Researcher: The target is an immunoglobulin domain-containing protein from Percomorphaceae, possibly just one domain of it: MSEFLKGQGALGQRVNYPDPVCGIKGSTVTLPCSFTPPESVDDDPGVLIEVVRVAWCTDDFCQLTALSVYDSESQNNDPRYRYLGDKKGDCTLQISDLQKEDDTTLRFRVETNDRRTTFTGRPGVRVTVVGRSIL

The starting design is an 85-residue minibinder: PHPLLQAIQDMLANAPLSAEDRKYLEALLQNVEEILDEMAENPNPSPEEAAENEGALRRAMRRFRAFRRAYRRRVRSGEGPGAAQ

Predicted structure:
């Protein structure tokens, strides 16, 4: 029924992060997330763009596999971080058995076969972990 | 050219670097390039965006300085490329 104008700035909105998420230590949280896969280069529309790596990282230095909490090219991802998304626009991440170390800002990175279309989405999503209360 | 970008580029061009150190500096260079490109594409940022940009550059500078400090320490101690000179 309602029509919405999508945010269509010069860059567009590349990653749609959820609002900040809060979870109890030991619980599972899901970070619903979508992104816009790059399809072309403005100055070179004949180049076929393919997403080749996706990653979730603490902070904003995500260009190295060793710095990620999830990396699609890694053989040794932490099993608590389950990527439920794809390389086509779904970046949903699930974190099980929340720990204090998960109390951070996470950012999503897309790498393609053309560096001009590779990006790390800002601002990220804030995850807060609160202590378990029995009482 | 931004001074942090130039400093990383100079080290990549001129310093004797192990493959591991070169890989780290190339990743850091890419991180800085992407930050600067995003800033150029958004020349009138909101206050929140401006704070994010400043924070991202500050963290990149800190990473570079920490890397360079550790690199110089290794060279001084006779470890890795460049230690003979």
């Amino acid at each position: 029924m309602s029509e919405f104008l999508k945010g269509q700035g010069a860059l567009g909105q590349r990653v749609n992060y959820p609002d900040p998420v809060c979870g109890i230590k030991g619980s599972t949280v899901t970070l619903p997330c979508s992104f816009t896969p790059p399809e072309s280069v403005d100055d070179d529309p004949g180049v076929l763009i393919e997403v080749v790596r996706v990653a979730w990282c603490t902070d904003d230095f995500c260009q190295l596999t060793a710095l990620s909490v999830y990396d699609s090219e890694s053989q040794n991802n932490d099993p608590r971080y389950r990527y439920l998304g794809d390389k086509k626009g779904d970046c949903t991440l699930q974190i099980s058995d929340l720990q204090k170390e998960d109390d951070t800002t996470l950012r999503f990175r897309v790498e393609t076969n053309d560096r001009r279309t590779t990006f790390t989405g800002r601002p990220g999503v804030r995850v807060t972990v609160v202590g378990r209360s029995i009482l | 050219p931004h001074p942090l970008l130039q400093a990383i580029q100079d080290m990549l061009a001129n310093a004797p670097l192990s493959a591991e150190d070169r890989k780290y500096l190339e990743a850091l260079l890419q991180n800085v390039e992407e930050i600067l490109d995003e800033m150029a594409e958004n020349p009138n940022p909101s206050p929140e965006e401006a704070a994010e940009n400043e924070g991202a550059l500050r963290r990149a500078m800190r990473r570079f300085r920490a890397f360079r400090r550790a690199y110089r320490r290794r060279v001084r101690s006779g470890e890795g490329p460049g230690a003979a000179q």

How does it sit?

Modeller: The binder's second helix lays Lys23, Tyr24, Ala27 and Leu28 against a target loop bearing Phe61 and Leu64, with polar residues further along. Its third helix reaches target Asp59, Asp60, Arg122 and Pro123. All structures and outcomes here are computed predictions, not laboratory measurements.

Researcher: Binder Ala27 touches target Phe61, Gln63 and Leu64, Glu34 bonds to target Gln63 and Arg109, Glu52 meets target Pro123, and Asn53 hydrogen-bonds to target Arg122. Would Ala27Ser, Glu34Asn, Glu52Tyr and Asn53Lys change predicted binding?

Modeller: Yes, it is far weaker, with no reliable pose. Removing an acid and adding a lysine near target arginines may both hurt. The start remains the running best.

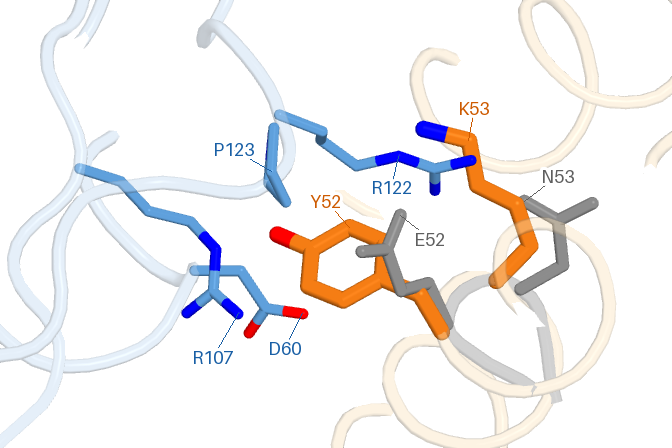
Glu52Tyr and Asn53Lys overlaid on the earlier pose near target Arg122 and Pro123, with old side chains gray, new ones orange and target residues blue. Here and below, any dashes link polar atoms that lie close in one sampled model; a bond that most other predictions lack is treated as absent in the text.

Researcher: Binder Leu28 touches target Phe61, while Glu33 pairs with target Arg115, Glu34 with target Arg109, and Arg63 with target Asp59 and Asp60. Is predicted binding tighter or looser with Leu28Gln, Glu33Leu, Glu34Ser and Arg63Asp?

Modeller: Far looser, and the binder finds no settled position. Several favorable charge pairings are sacrificed together, which probably contributes.

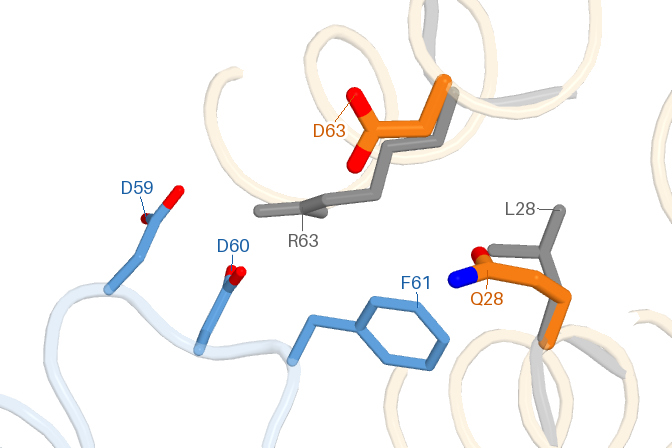
Arg63Asp and Leu28Gln overlaid on the earlier pose beside target Asp59, Asp60 and Phe61.

Researcher: Binder Asn31 hydrogen-bonds to the backbone of target Asp60. Ala27 and Arg63 touch that same loop, and Glu52 touches target Pro123. Is Ala27Tyr, Asn31Val, Glu52Asp and Arg63Ser an upgrade?

Modeller: No, a large predicted downgrade, without a dependable pose. Tyrosine may crowd the loop, and valine's side chain cannot hydrogen-bond.

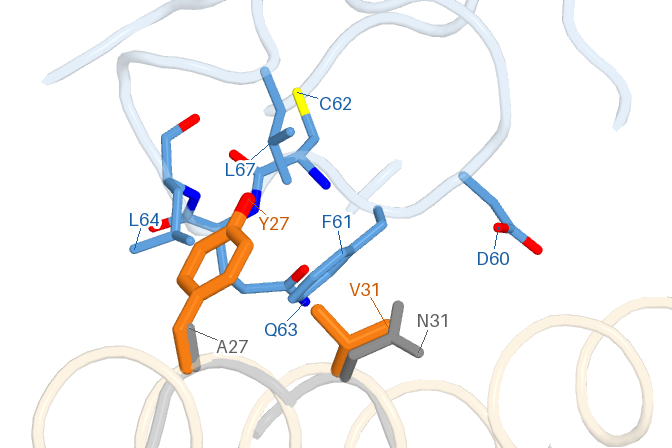
Ala27Tyr and Asn31Val overlaid on the earlier pose at target Asp60, Phe61, Gln63 and Leu64.

Researcher: Asn42, in a binder loop, has no lasting target contact. Would Asn42Asp make a difference?

Modeller: Essentially none is predicted. Aspartate also stays clear, presumably leaving its charge to the solvent. The running best stands.

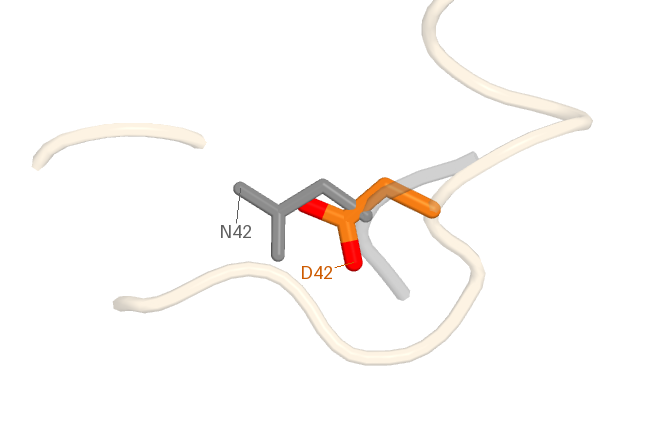
Asn42Asp, with no target residue close enough to draw.

Researcher: Binder Lys23 rests on target Leu64, and Glu33, Glu34 and Arg63 make their salt bridges. Do Lys23Glu, Glu33Asp, Glu34Arg and Arg63Lys tighten or loosen binding?

Modeller: They are predicted to loosen it greatly, leaving the placement uncertain. A positive charge at 34, facing target Arg109, is one suspect.

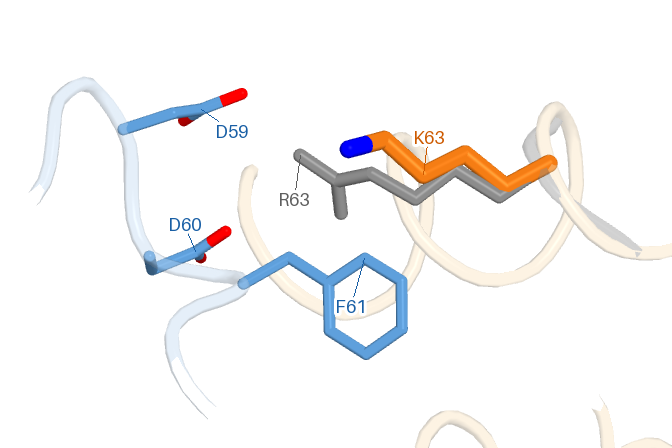
Arg63Lys overlaid on the earlier pose near target Asp59, Asp60 and Phe61.

Researcher: Binder Glu34 holds target Gln63 and Arg109. Binder Arg59 pairs with target Asp59 and Asp60 but lies near target Arg107. Is Glu34Leu with Arg59Glu an improvement?

Modeller: No, a large predicted setback, with no trustworthy pose. Leucine cannot make the glutamate's bonds, and an acid at 59 might repel the target aspartates.

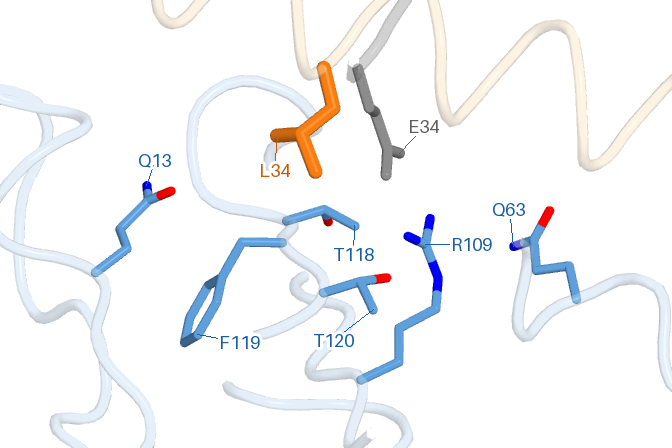
Glu34Leu beside target Gln63, Arg109 and Thr118.

Researcher: Both binder Arg59 and Arg63 pair with those aspartates. Would Arg59Ala with Arg63Asp bind differently?

Modeller: Yes, more weakly in the prediction. Ala59 has no steady contact, and binder Asn31 loses its backbone hydrogen bond. The new Asp63 still touches target Phe61 but sits near target Asp60, where like charges probably repel.

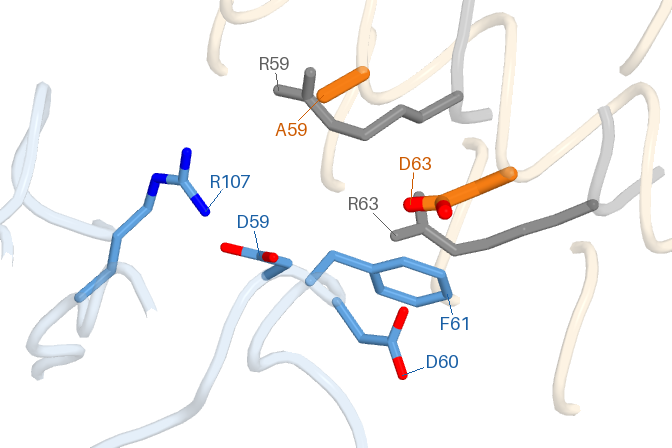
Arg63Asp and Arg59Ala near target Asp59, Asp60, Phe61 and Arg107.

Researcher: Besides its salt bridges, binder Arg63 leans on target Phe61. Is Arg63His alone tighter or looser?

Modeller: Tighter, as modelled, and it becomes the running best. Histidine hydrogen-bonds to target Asp59 and lies against it and Phe61, while binder Tyr24 leaves target Leu64. A compact polar ring seems to suit this acidic and aromatic spot better than a long charged chain.

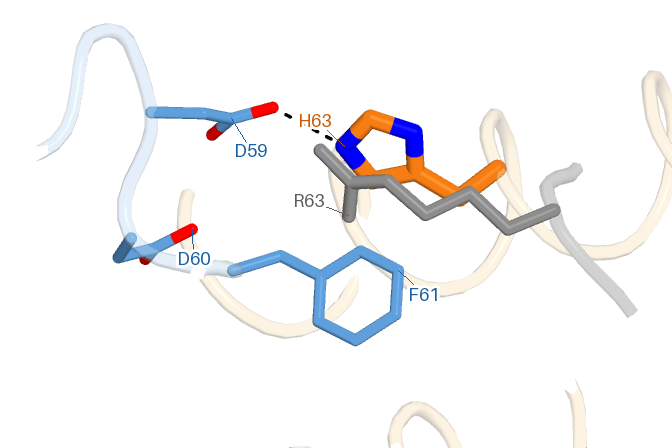
Arg63His beside target Asp59, Asp60 and Phe61.

Researcher: Binder Leu28 and Asn31 meet target Phe61, with Asn31 also bonding to target Asp60. Glu52 touches target Pro123, and Glu49 has no steady partner. Are Leu28Ile, Asn31Val, Glu49Gln and Glu52Ser an upgrade?

Modeller: No, a steep predicted downgrade. Ile28 keeps target Phe61, but binder Tyr24 and Ala27 lose it, and Val31 only grazes the loop. New bonds from Ser52's backbone to target Arg122 and from binder Arg62 to target Asp59 apparently cannot offset that loosened grip.

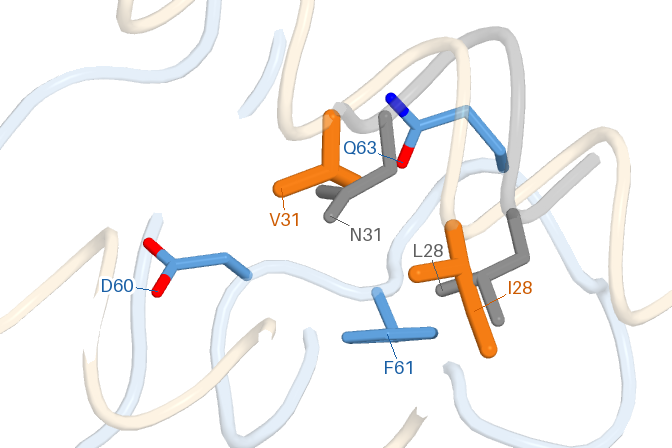
Asn31Val and Leu28Ile beside target Asp60, Phe61 and Gln63.

Researcher: Binder Tyr24 lies on target Phe61, and Glu34 bonds to target Gln63 and Arg109. Would Tyr24Glu with Glu34Gly alter binding?

Modeller: Yes, it is predicted to be far weaker, with no clear pose. Both an aromatic ring and a bonding acid disappear, and glycine may destabilize the helix.

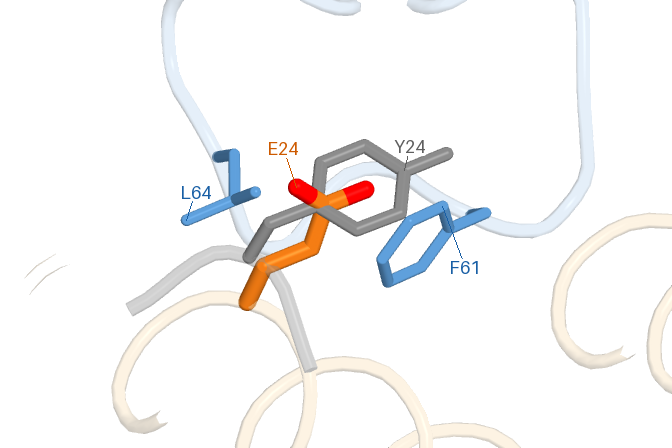
Tyr24Glu near target Phe61 and Leu64.

Researcher: Binder Leu28 contacts target Phe61, and Asn53 hydrogen-bonds to target Arg122. Is Leu28Tyr with Asn53Asp tighter or looser?

Modeller: Looser, by prediction. Asp53 forms a salt bridge with target Arg122 and Tyr28 keeps target Phe61, but binder Tyr24 shifts to target Leu64 and Glu34 loses target Gln63. The larger ring may displace its neighbors.

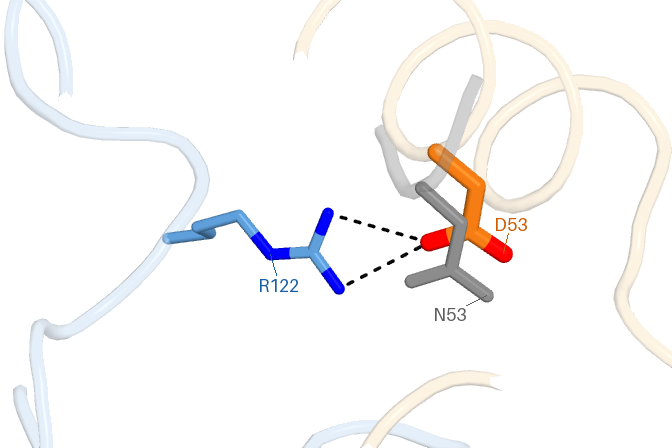
Asn53Asp beside target Arg122.

Researcher: Met11 and Leu12, in the binder's first helix, have no steady target contacts. Is Met11Glu with Leu12Ile an upgrade?

Modeller: Yes, a predicted upgrade, and both carry forward. Neither new residue engages the target, and binder Arg59 loses its bridge to target Asp59. The contacts don't explain the gain.

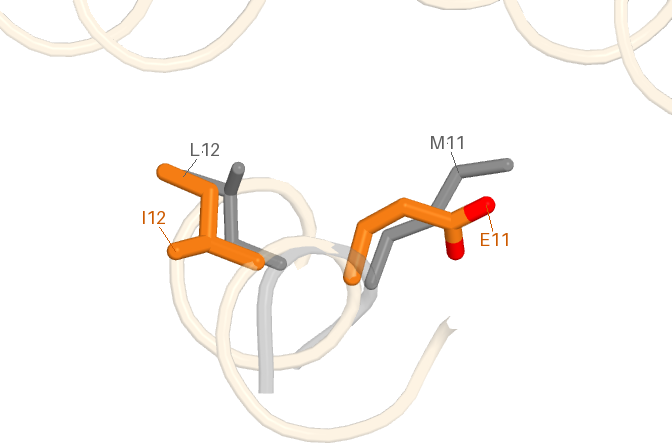
Met11Glu and Leu12Ile, with no target residue close enough to draw.

Researcher: Binder Glu38 touches target Leu11 and pairs with target Arg122. Would Glu38His change things?

Modeller: No, predicted binding is about the same, so Glu38 stays. Histidine rests against target Arg122, while binder His63 loses its packing against target Asp59. The salt bridge at 38 appears replaceable.

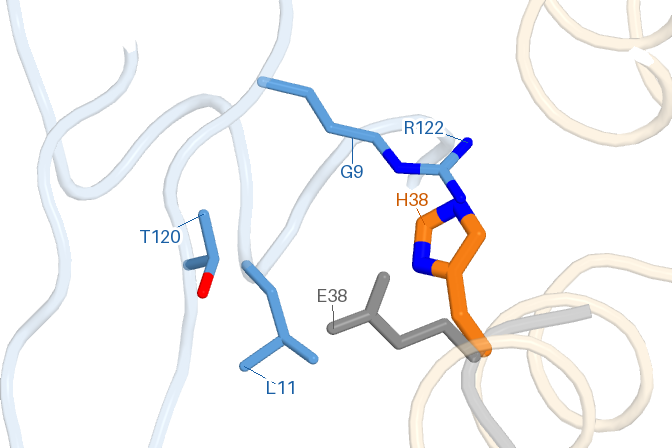
Glu38His near target Leu11 and Arg122.

Researcher: Binder Ala27 sits against target Phe61 and Leu64, and Glu41 brushes target Ala10. Is Ala27Lys with Glu41Leu tighter or looser?

Modeller: The prediction is looser. Lys27 meets target Phe61 and Gln63, Leu41 has no steady contact, and binder Tyr24 replaces Lys23 on target Leu64. A long charged chain may fit this hydrophobic patch poorly.

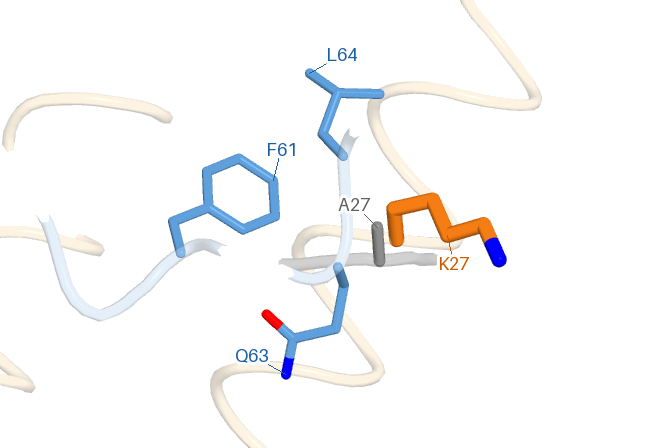
Ala27Lys beside target Phe61, Gln63 and Leu64.

Researcher: Binder Leu5 and Gly55 have no steady partners, Glu49 grazes target Gly7, and Arg59 pairs with target Asp60 near target Arg107. Are Leu5Ala, Glu49Ala, Gly55Ala and Arg59Gly an improvement?

Modeller: Yes, a predicted improvement, and all join the running best. None holds a target contact, but binder Asn31 now hydrogen-bonds to both backbone and side chain of target Asp60. Relieving repulsion from target Arg107 or steadying the helix with Ala55 could help, though neither is isolated.

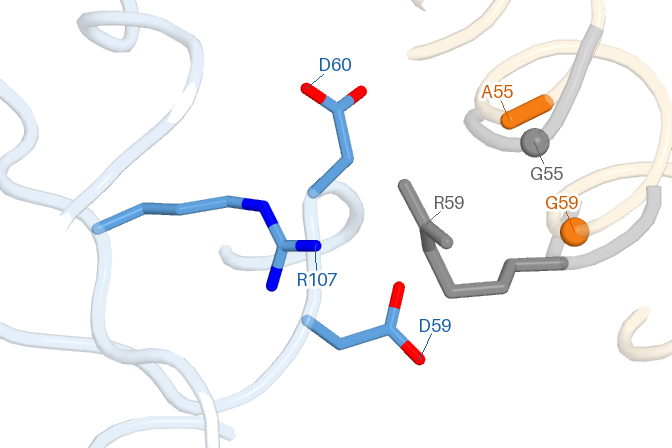
Arg59Gly and Gly55Ala near target Asp59, Asp60 and Arg107.

Researcher: Binder Asn31 has those bonds, and Glu38 pairs with target Arg122. Would Asn31Thr with Glu38Lys bind differently?

Modeller: Yes, far more weakly in the prediction, with no convincing pose. Threonine may not reach target Asp60, and lysine could repel target Arg122.

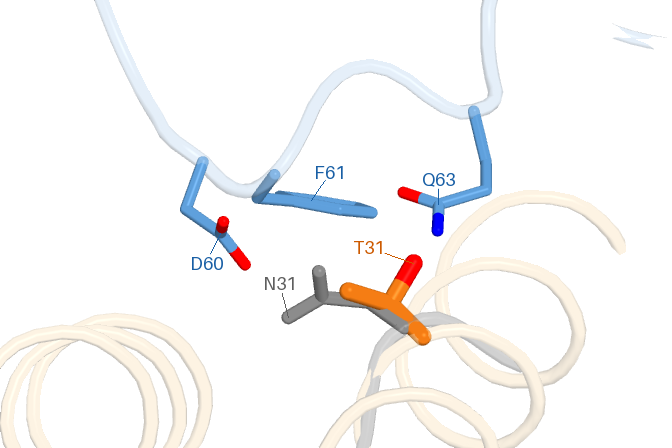
Asn31Thr overlaid on the earlier pose beside target Asp60, Phe61 and Gln63.

Researcher: Binder Ala27 touches target Phe61 and Leu64, Asn31 and Ala56 meet target Asp60, and Glu34 holds target Gln63 and Arg109. Are Ala27Val, Asn31Gly, Glu34Ser and Ala56Met tighter or looser?

Modeller: Predicted binding is much looser, and the pose is unresolved. Stripping the polar anchors at 31 and 34 is a plausible cause, though added bulk may contribute.

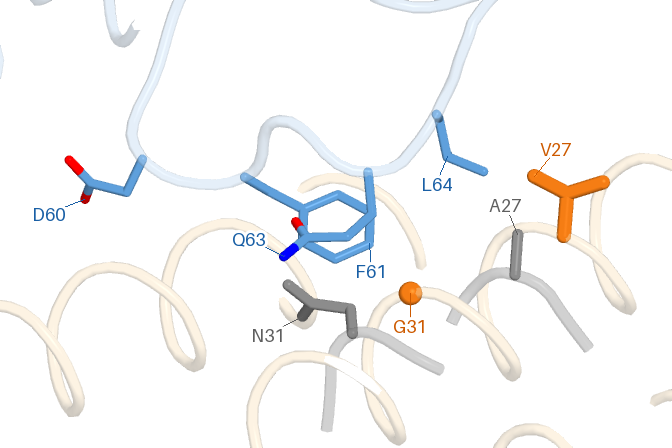
Asn31Gly and Ala27Val near target Asp60, Phe61, Gln63 and Leu64.

Researcher: Binder Tyr24 rests on target Phe61. Is Tyr24Lys alone an upgrade?

Modeller: No, a predicted downgrade. Lysine touches target Leu64 instead, suggesting that the ring's contact with Phe61 matters.

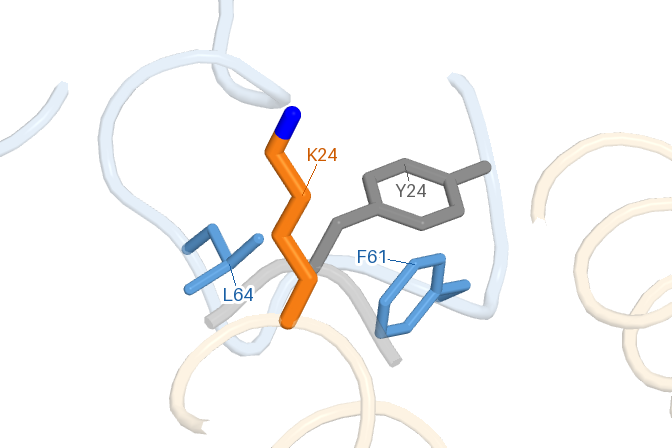
Tyr24Lys beside target Phe61 and Leu64.

Researcher: Binder Gln9, Gly59 and Tyr71 have no steady contacts, while Asn31 bonds to target Asp60. Would Gln9Leu, Asn31Glu, Gly59Arg and Tyr71Arg change binding?

Modeller: Yes, it is predicted to weaken greatly. Glu31 touches target Phe61 and hydrogen-bonds to target Gln63 but gives up Asp60, and Arg59 presses against target Arg107. Both shifts probably hurt, despite binder Asn53 regaining target Arg122. Leu9 and Arg71 stay clear.

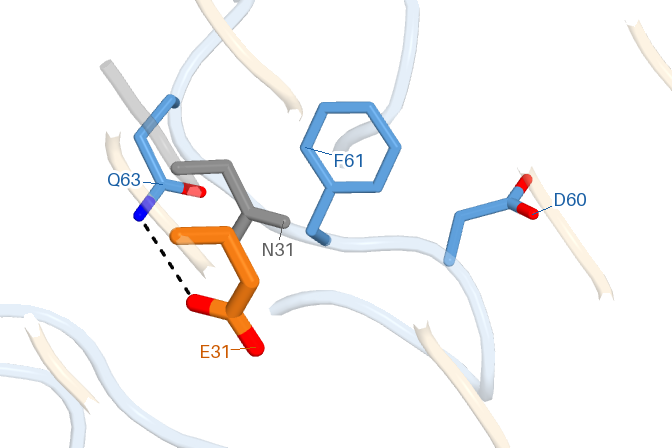
Asn31Glu beside target Asp60, Phe61 and Gln63.

Researcher: Which design is best overall?

Modeller: The one carrying Leu5Ala, Met11Glu, Leu12Ile, Glu49Ala, Gly55Ala, Arg59Gly and Arg63His. It is predicted to bind far better than the start, with a confidently modelled interface. Its sequence is: PHPLAQAIQDEIANAPLSAEDRKYLEALLQNVEEILDEMAENPNPSPEAAAENEAALRGAMRHFRAFRRAYRRRVRSGEGPGAAQ

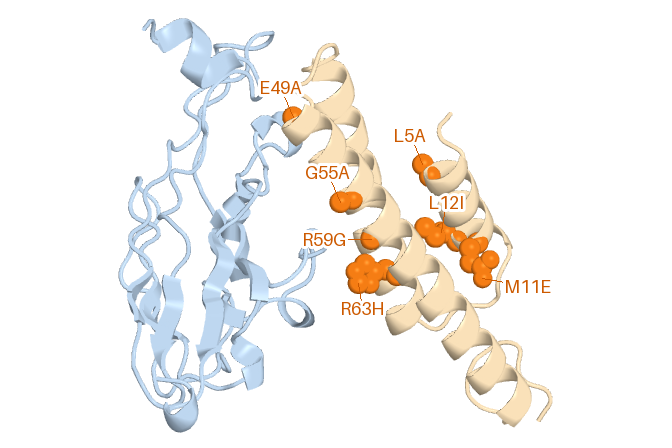
The whole final complex, target pale blue and binder pale orange, with side chains that differ from the start as orange spheres.

Researcher: What does this target want from a binder?

Modeller: The predictions favor a close fit around target Phe61 and Leu64: an aromatic ring at binder 24, a small alanine at 27 and leucine at 28, with Lys23 alongside. At binder 63 they prefer histidine to arginine, meeting target Asp59 and Phe61.

They also favor Asn31 bonding to target Asp60, and Glu34 bonding to target Gln63 and Arg109. Every design replacing either fares far worse, although always with other mutations present. Binder Glu33 and Glu38 complement target Arg115 and Arg122, with histidine tolerated at 38. Position 59 needs no salt bridge.

The predictions discourage bulk at 27 or 28, losing the ring at 24, and placing like charges beside the target's aspartates or arginines. Of those warnings, only the one about 24 rests on a single mutation.